# Designing a minibinder for an iron-sulfur cluster carrier protein

Target, an iron-sulfur cluster carrier protein: MKAPWKRNEGISEEQVRQVLRQVQEPVFQRDLVSLEMVKDIGIKGSKVSLTLELATPAHPLKEQIAAACREAVEQIEGVNEVEVALTANVVPHHAGDGQQAPLPGVKNIFAIGSGKGGVGKSTVSANLALALARYGAKVGLLDGDVYGPSIPMLLGIQADEKPAIQGNQMIPLTKYGIKVMSLGLLIEEDTAVVWRGPMLGKAVQQMLHDVAWGELDYLVIDLPPGTGDVQLTLAQSVPLAGAVVVTTPQNVALLDVRRAIGMFQRVQTPLLGIIENMSYFLCPHCGQRTDIFKHGGGRVASEKLGIPFLGEIPLDPSISIGGDEGTPVVAVDPEAQQTKIYMEIAGAVALRISLLNFEATRKPTIRWTGKKV

Starting binder: MSEAYEAMMKILQRILRKLKRGEVSDEEKEEIRETLKEIKEDADELLENGEITDEEYLKIVFAITKIKLWLEQN

Co-folded model of the target and the binder:
Amino acid sequence: MKAPWKRNEGISEEQVRQVLRQVQEPVFQRDLVSLEMVKDIGIKGSKVSLTLELATPAHPLKEQIAAACREAVEQIEGVNEVEVALTANVVPHHAGDGQQAPLPGVKNIFAIGSGKGGVGKSTVSANLALALARYGAKVGLLDGDVYGPSIPMLLGIQADEKPAIQGNQMIPLTKYGIKVMSLGLLIEEDTAVVWRGPMLGKAVQQMLHDVAWGELDYLVIDLPPGTGDVQLTLAQSVPLAGAVVVTTPQNVALLDVRRAIGMFQRVQTPLLGIIENMSYFLCPHCGQRTDIFKHGGGRVASEKLGIPFLGEIPLDPSISIGGDEGTPVVAVDPEAQQTKIYMEIAGAVALRISLLNFEATRKPTIRWTGKKV
Amino acid sequence: MSEAYEAMMKILQRILRKLKRGEVSDEEKEEIRETLKEIKEDADELLENGEITDEEYLKIVFAITKIKLWLEQN
């Protein structure tokens, strides 16, 4: 037995950091220590504790990273117990030159667009926002479609549910744990019918500043369908961290995706990726997949244009029924295959936003990966 | 041009400040509803005639909307 002044020097904070330098963050492909993701190392005898601070709460691999940290620290001689706590600090988007000022407290605004109507974009937008919230992110959803607002119905917002007023600001509705606003909740139908594209963009911008969003990790904007002046004006009116394009598997999808990408490129908005909605039929009785279309037009567009492919969403009657009844699948059925698909896509979106924001705060290295056309 | 806009906004801002104080009778609420209706009709006409800008019109509409929300909840 050693005298009190001859303490056992088995474990130090530097040893813990050194083994953690061997653990890579799988998306950033750099070690956790170099990324400054290892916080609050504590050592009590043979117990080591640390906090792993991730770039988003929506990180789909967070448990895998925590396990890798635990395993690496457990290899240190004298370590018997390892405790890894998870937290997140979402990297905010910084508006570029000529962009509108950020909304106070809103770290990232991203848009969901499409080249045409009829692709199910609003259903995708609602379930994607809910998936981000299910990961524990603070999420808002804005319905940007004045002429055919879908978001209130998809979320089960009743006719008597109106935003509250506090001082000069409107308090957004809360549904299924996300904050929600729509021009359709605020503006009478006959008023909106005279609004053209430039006025609509200004109206959305005014609404965003009049709403008390509070602290948000993500504000999702469901753009109107198409690539006309309305969509362009809306995209120019907010400081977007990125854009997602929703399409279908049909052969013409490349043209629609190219139009949507061209619009976002004109406003210098990064492309987060392509979602192919209604990609295959999923039988509600047996769960068997049937490919209704000959080609994955969204996947082909992704390959030809060098834009990430975020995934496929099945054509499923339960998704449509849930939208009509205000019970989106992600909100009401955590075990549904469709919920798991939305969760995977949401995680990929959140990671890509954080990666792009992180790279924008570092010394740039100009790289062309062959994805651009 | 902006004279009509400023007159309408002065009225709406005065209403908003009155609502913040929170003591508005049912008779006053009805008077406010009639005033909002008149302002909206005037703003629609001025926009159609090109006598106010899109931005001015939208500020009027959103001010009216905030007042209507308060009235529905109080």

All structures and outcomes here are computed predictions, and none is confirmed by experiment.

## Mutant 1

Q: On binder helix 3, Leu58 touches target Trp195, Met199, Lys202 and Ala203, while Thr65 touches target Leu186. Does Leu58Glu/Thr65Ile gain or lose predicted affinity relative to the parent, the best design so far?

A: It loses a great deal, so the starting binder remains the parent. Ile65 still meets target Leu186, but Glu58 leaves Met199 and hydrogen-bonds to the Ala203 backbone. A charge probably suits this largely nonpolar patch poorly.

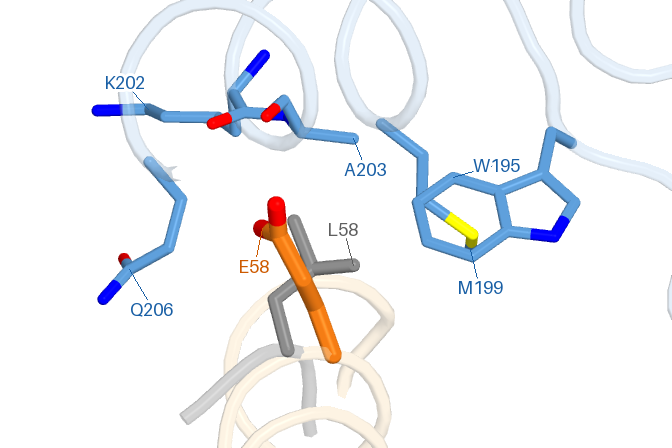
Leu58Glu, with the old side chain gray, the new one orange, and target residues including Trp195 and Met199 blue. The close-ups each come from a single predicted structure, whose polar contacts are dashed; the text follows the consensus of the predictions, so the two can differ.

## Mutant 2

Q: Binder Glu48 (helix 2) has no stable target contact, and Trp70 (helix 3) rests against target Ile165. After Glu48Leu/Trp70Tyr, how well is the binder expected to bind?

A: Probably better, and this mutant becomes the parent. Tyr70 keeps target Ile165 and hydrogen-bonds to the Gly167 backbone, while binder Lys20 gains a hydrogen bond to target Asn168. Tyrosine may help by offering this loop both a ring and a hydroxyl.

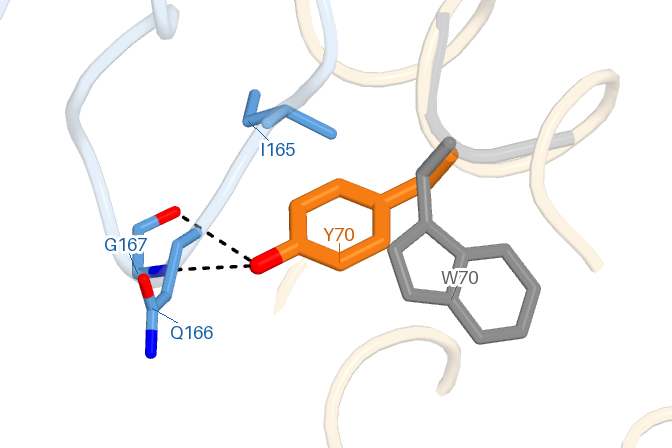
Trp70Tyr beside target Ile165, Gln166 and Gly167.

## Mutant 3

Q: Binder Ala4 (helix 1) makes no lasting target contact, and Leu69 (helix 3) meets target Ile165 and Met170. Does Ala4Pro/Leu69Phe strengthen or weaken the modelled complex?

A: It weakens it greatly. Phe69 trades target Met170 for Lys162, Pro163 and Leu186, and binder Lys20 loses target Gly167 and Asn168. The ring may be too bulky, or proline may disrupt helix 1.

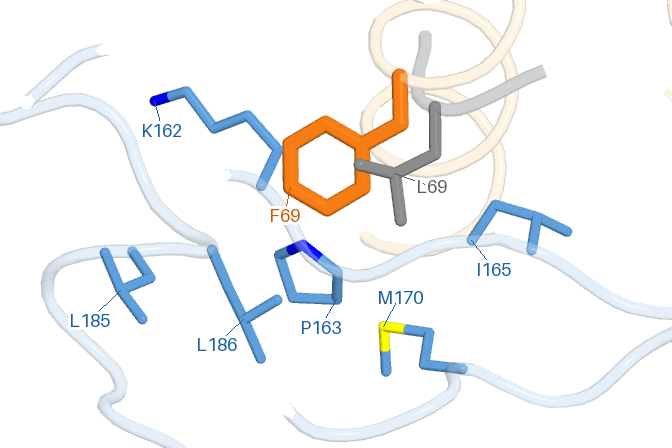
Leu69Phe among target Pro163, Ile165, Met170 and Leu186.

## Mutant 4

Q: Binder Lys66 (helix 3) forms a salt bridge with target Asp210 and hydrogen-bonds to the Asn168 backbone. Binder Tyr70 engages target Ile165 and Gly167. Does Lys66Leu/Tyr70Glu gain or lose predicted affinity?

A: It loses heavily. Leu66 touches target Ile165 and Met170, while Glu70 only grazes Ile165. Losing the salt bridge and backbone hydrogen bonds is the likely cost.

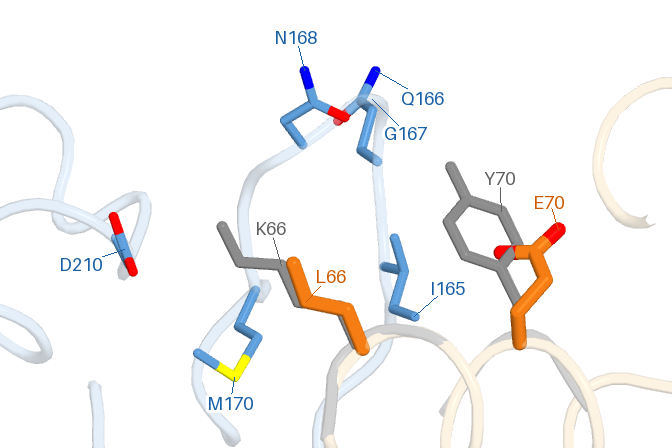
Lys66Leu and Tyr70Glu near target Ile165, Asn168 and Asp210.

## Mutant 5

Q: Binder Glu51, in a loop, has no persistent target contact, and Glu72 (helix 3) brushes target Lys162. After Glu51Ile/Glu72Gln, how well is the binder expected to bind?

A: Probably about as well as before, and the parent stays. Gln72 settles against target Lys162, apparently to little effect, and Ile51 finds no partner.

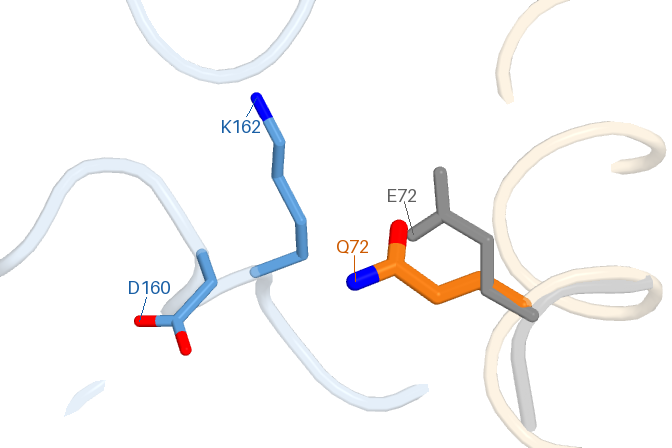
Glu72Gln beside target Asp160 and Lys162.

## Mutant 6

Q: Binder Leu69 lies against target Ile165 and Met170, while Glu72 skims target Lys162. Does Leu69Tyr/Glu72Tyr strengthen or weaken the modelled complex?

A: It weakens it severely, leaving the binder's placement uncertain. Alongside mutant 3, this suggests that position 69 accommodates aromatic rings poorly, though neither mutant isolates that position.

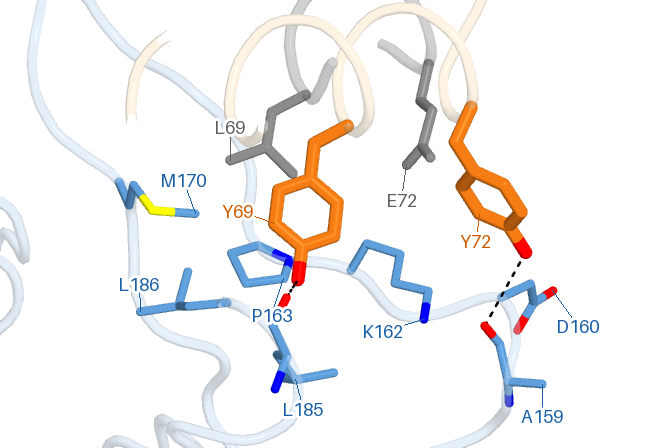
Leu69Tyr and Glu72Tyr with target Lys162, Met170 and Leu186.

## Mutant 7

Q: Binder Lys40 (helix 2) hydrogen-bonds to target Thr191, and binder Glu72 just reaches target Lys162. Does Lys40Tyr/Glu72Met gain or lose predicted affinity?

A: It gains, and both changes join the parent. Tyr40 hydrogen-bonds to the backbone of target Leu186 and Glu188, and Met72 lies against target Lys162. Binder Lys37 gains a salt bridge to target Asp190, and binder Asp44 a hydrogen bond to target Thr191. This network plausibly outweighs the new proximity of binder Glu41 to the like-charged Asp190.

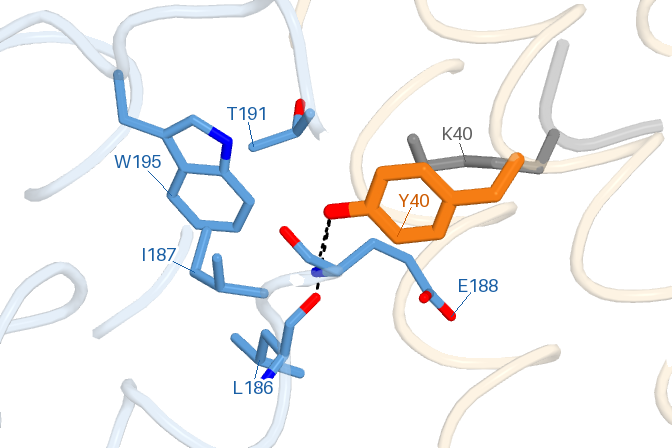
Lys40Tyr near target Leu186, Glu188 and Thr191.

## Mutant 8

Q: On binder helix 3, Phe62 nestles among target Met170, Leu186, Gln206, Met207 and Asp210, while Lys68 forms a salt bridge with target Glu188. After Phe62Ile/Lys68Tyr, how well is the binder expected to bind?

A: Probably far less well, and no reliable arrangement emerges. Isoleucine may underfill the pocket, and tyrosine cannot preserve the salt bridge. Either could be responsible.

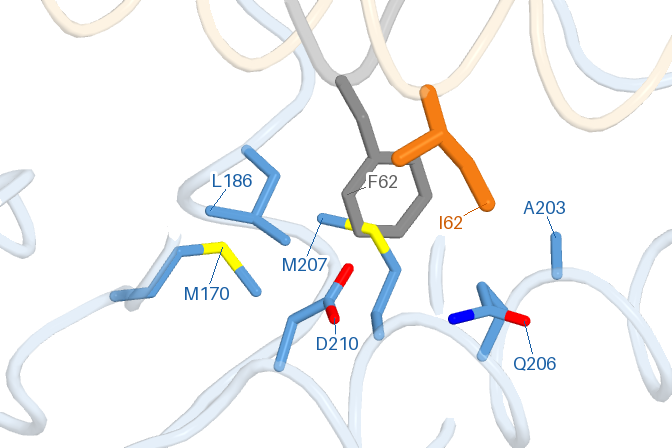
Phe62Ile among target Met170, Leu186 and Met207.

## Mutant 9

Q: Binder Asp44 (helix 2) hydrogen-bonds to target Thr191 and the Ala192 backbone. Binder Val61 (helix 3) touches target Leu186 and Trp195. Does Asp44Glu/Val61Ser strengthen or weaken the modelled complex?

A: It weakens it greatly. Glu44 has no stable contact, Ser61 only brushes target Trp195, and binder Lys37 and Tyr40 lose their polar links. Glutamate may be too long for the network, and serine too small and polar to replace valine.

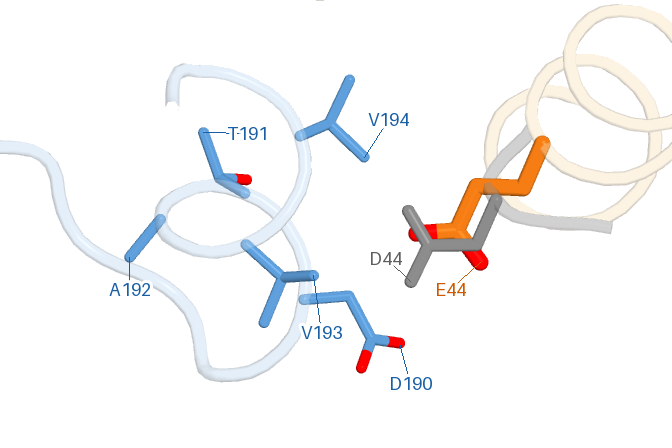
Asp44Glu beside target Thr191, Ala192 and Val193.

## Mutant 10

Q: Binder Leu16 (helix 1) grazes target Asn168, and binder Tyr40 bonds to the backbone of target Leu186 and Glu188. Does Leu16Phe/Tyr40Lys gain or lose predicted affinity?

A: It loses affinity. Phe16 makes only glancing contacts, Lys40 returns to target Thr191, and binder Lys37 loses its salt bridge. This fits a useful role for Tyr40, although Phe16 may contribute to the loss.

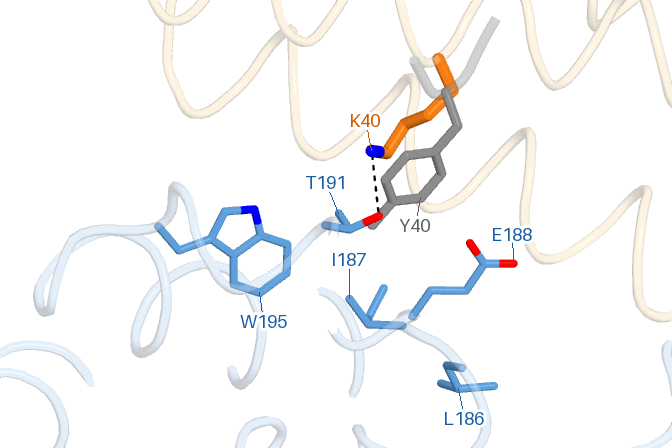
Tyr40Lys near target Leu186, Glu188 and Thr191.

## Mutant 11

Q: Binder Asp44 holds the target loop from Thr191 to Val193, and binder Leu58 meets target Trp195, Met199, Lys202 and Ala203. After Asp44Met/Leu58Asn, how well is the binder expected to bind?

A: Probably much less well, with no dependable placement. The changes likely sacrifice both hydrogen bonding at 44 and nonpolar packing at 58.

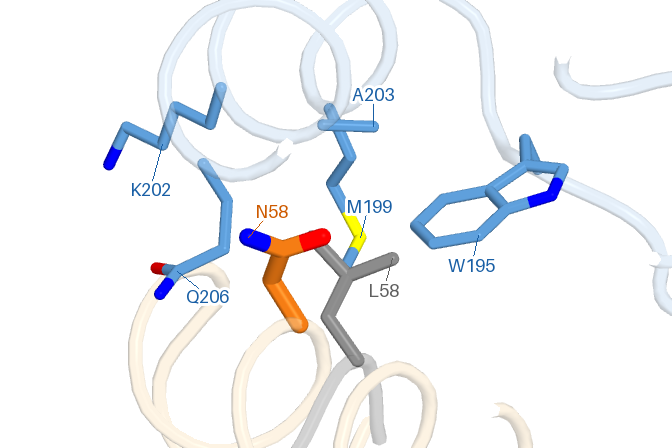
Leu58Asn among target Trp195, Met199 and Ala203.

## Mutant 12

Q: Binder Leu16 skims target Asn168, and binder Tyr57 (helix 3) covers target Val193, Trp195 and Met199. Does Leu16Phe/Tyr57Phe strengthen or weaken the modelled complex?

A: It weakens it sharply. Phe57 retains only target Met199, Phe16 brushes target Ile165 and Gly167, and binder Lys20 and Lys37 lose contacts. The tyrosine hydroxyl may help position the ring, or Phe16 may displace Lys20.

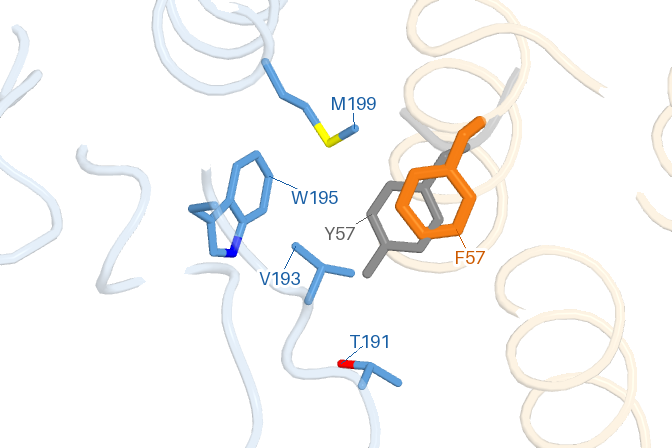
Tyr57Phe beside target Val193, Trp195 and Met199.

## Mutant 13

Q: Binder Leu58 occupies the patch around target Trp195 and Met199, and binder Tyr70 engages target Ile165 and Gly167. Does Leu58Gln/Tyr70Ser gain or lose predicted affinity?

A: It loses affinity. Gln58 hydrogen-bonds to the backbone of target Met199 but leaves Trp195 and Lys202. Ser70 hardly reaches target Ile165 and loses Gly167. The new bond probably cannot make up for the lost packing.

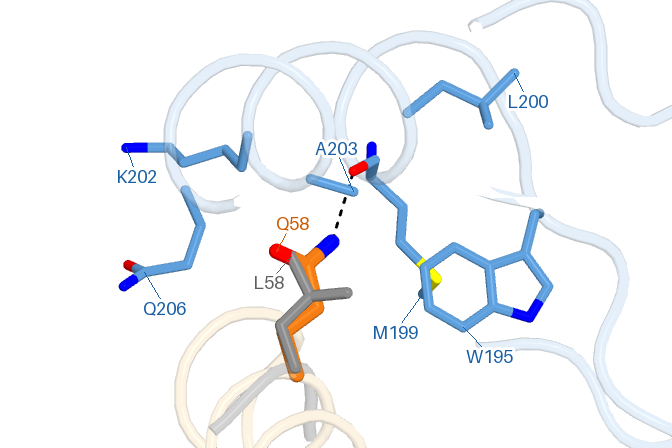
Leu58Gln among target Trp195, Met199 and Ala203.

## Mutant 14

Q: Neither binder Met1, at the chain's start, nor Leu19 (helix 1) consistently touches the target. After Met1Ser/Leu19Ala, how well is the binder expected to bind?

A: Probably better, and this mutant becomes the parent. Neither new residue engages the target. Elsewhere, binder Leu48 gains target Ala192 while other contacts lapse, so the contacts offer no clear explanation.

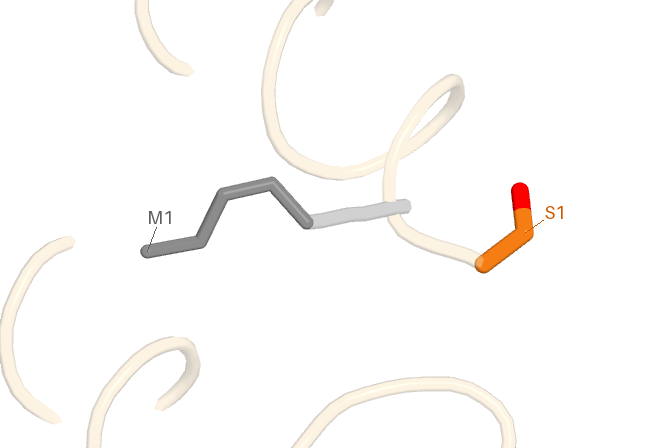
Met1Ser, with the old binder overlaid on the new pose and no target residue close enough to draw.

## Mutant 15

Q: Binder Leu47 (helix 2) touches target Val193, and binder Phe62 fills the pocket around target Met170, Leu186 and Met207. Does Leu47Lys/Phe62Tyr strengthen or weaken the modelled complex?

A: It weakens it greatly, and the binder cannot be placed with confidence. Burying either a charge or a hydroxyl against these nonpolar surfaces is probably costly.

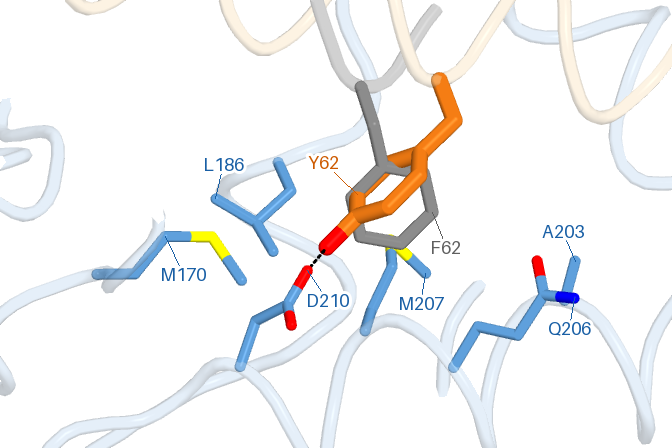
Phe62Tyr among target Met170, Leu186 and Met207.

## Mutant 16

Q: Binder Tyr57 covers target Val193, Trp195 and Met199, and binder Gln73 (helix 3) hydrogen-bonds to the backbone of target Ile165. Does Tyr57Phe/Gln73Leu gain or lose predicted affinity?

A: It loses heavily. Phe57 again keeps only target Met199, and Leu73 makes no lasting contact. The repeated pattern suggests that the Tyr57 hydroxyl matters, though losing the Gln73 bond may also hurt.

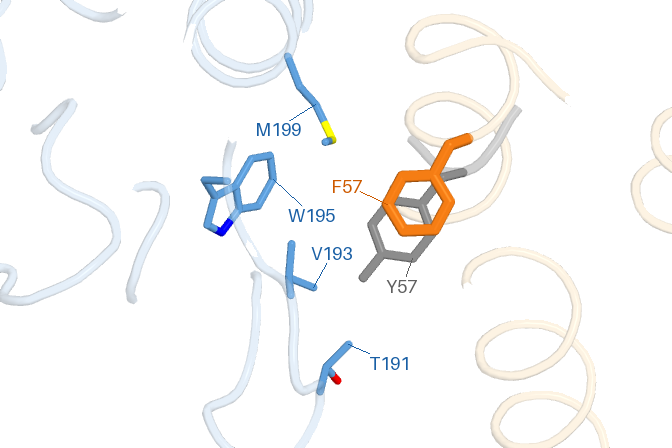
Tyr57Phe near target Thr191, Val193, Trp195 and Met199.

## What the target wants

The best design, predicted to bind far better than the start, is mutant 14. It carries Met1Ser, Leu19Ala, Lys40Tyr, Glu48Leu, Trp70Tyr and Glu72Met.

Final binder: SSEAYEAMMKILQRILRKAKRGEVSDEEKEEIRETLKEIYEDADELLLNGEITDEEYLKIVFAITKIKLYLMQN

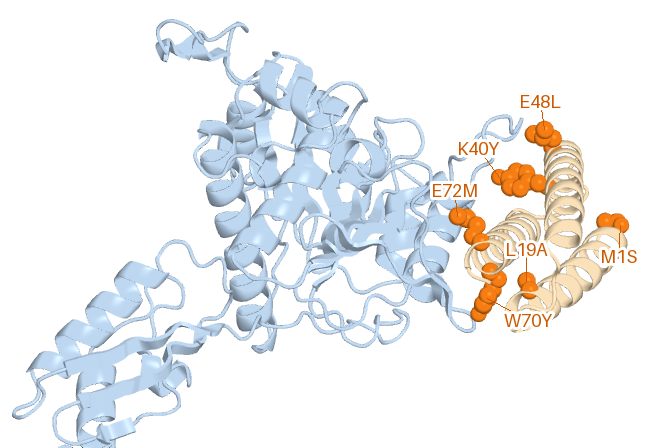
The whole final complex, with the target pale blue, the binder pale orange, and side chains that differ from the start as orange spheres.

Because the changes come in pairs, individual roles are inferred. The predictions favor a snug nonpolar face on binder helix 3: Leu58 and Val61 against target Trp195, Phe62 among target Met170, Leu186 and Met207, and Leu69 against target Ile165. They also favor tyrosine at binder position 57, over target Val193, Trp195 and Met199.

Around this core, they favor hydrogen bonds to the target backbone from binder Tyr40, Asp44, Tyr70 and Gln73. Binder Lys37, Lys66 and Lys68 add salt bridges to target Asp190, Asp210 and Glu188, respectively.

The predictions disfavor designs with polar replacements at binder positions 47, 58 or 61, isoleucine or tyrosine at 62, aromatic rings at 69, longer side chains at 44, or phenylalanine at 57.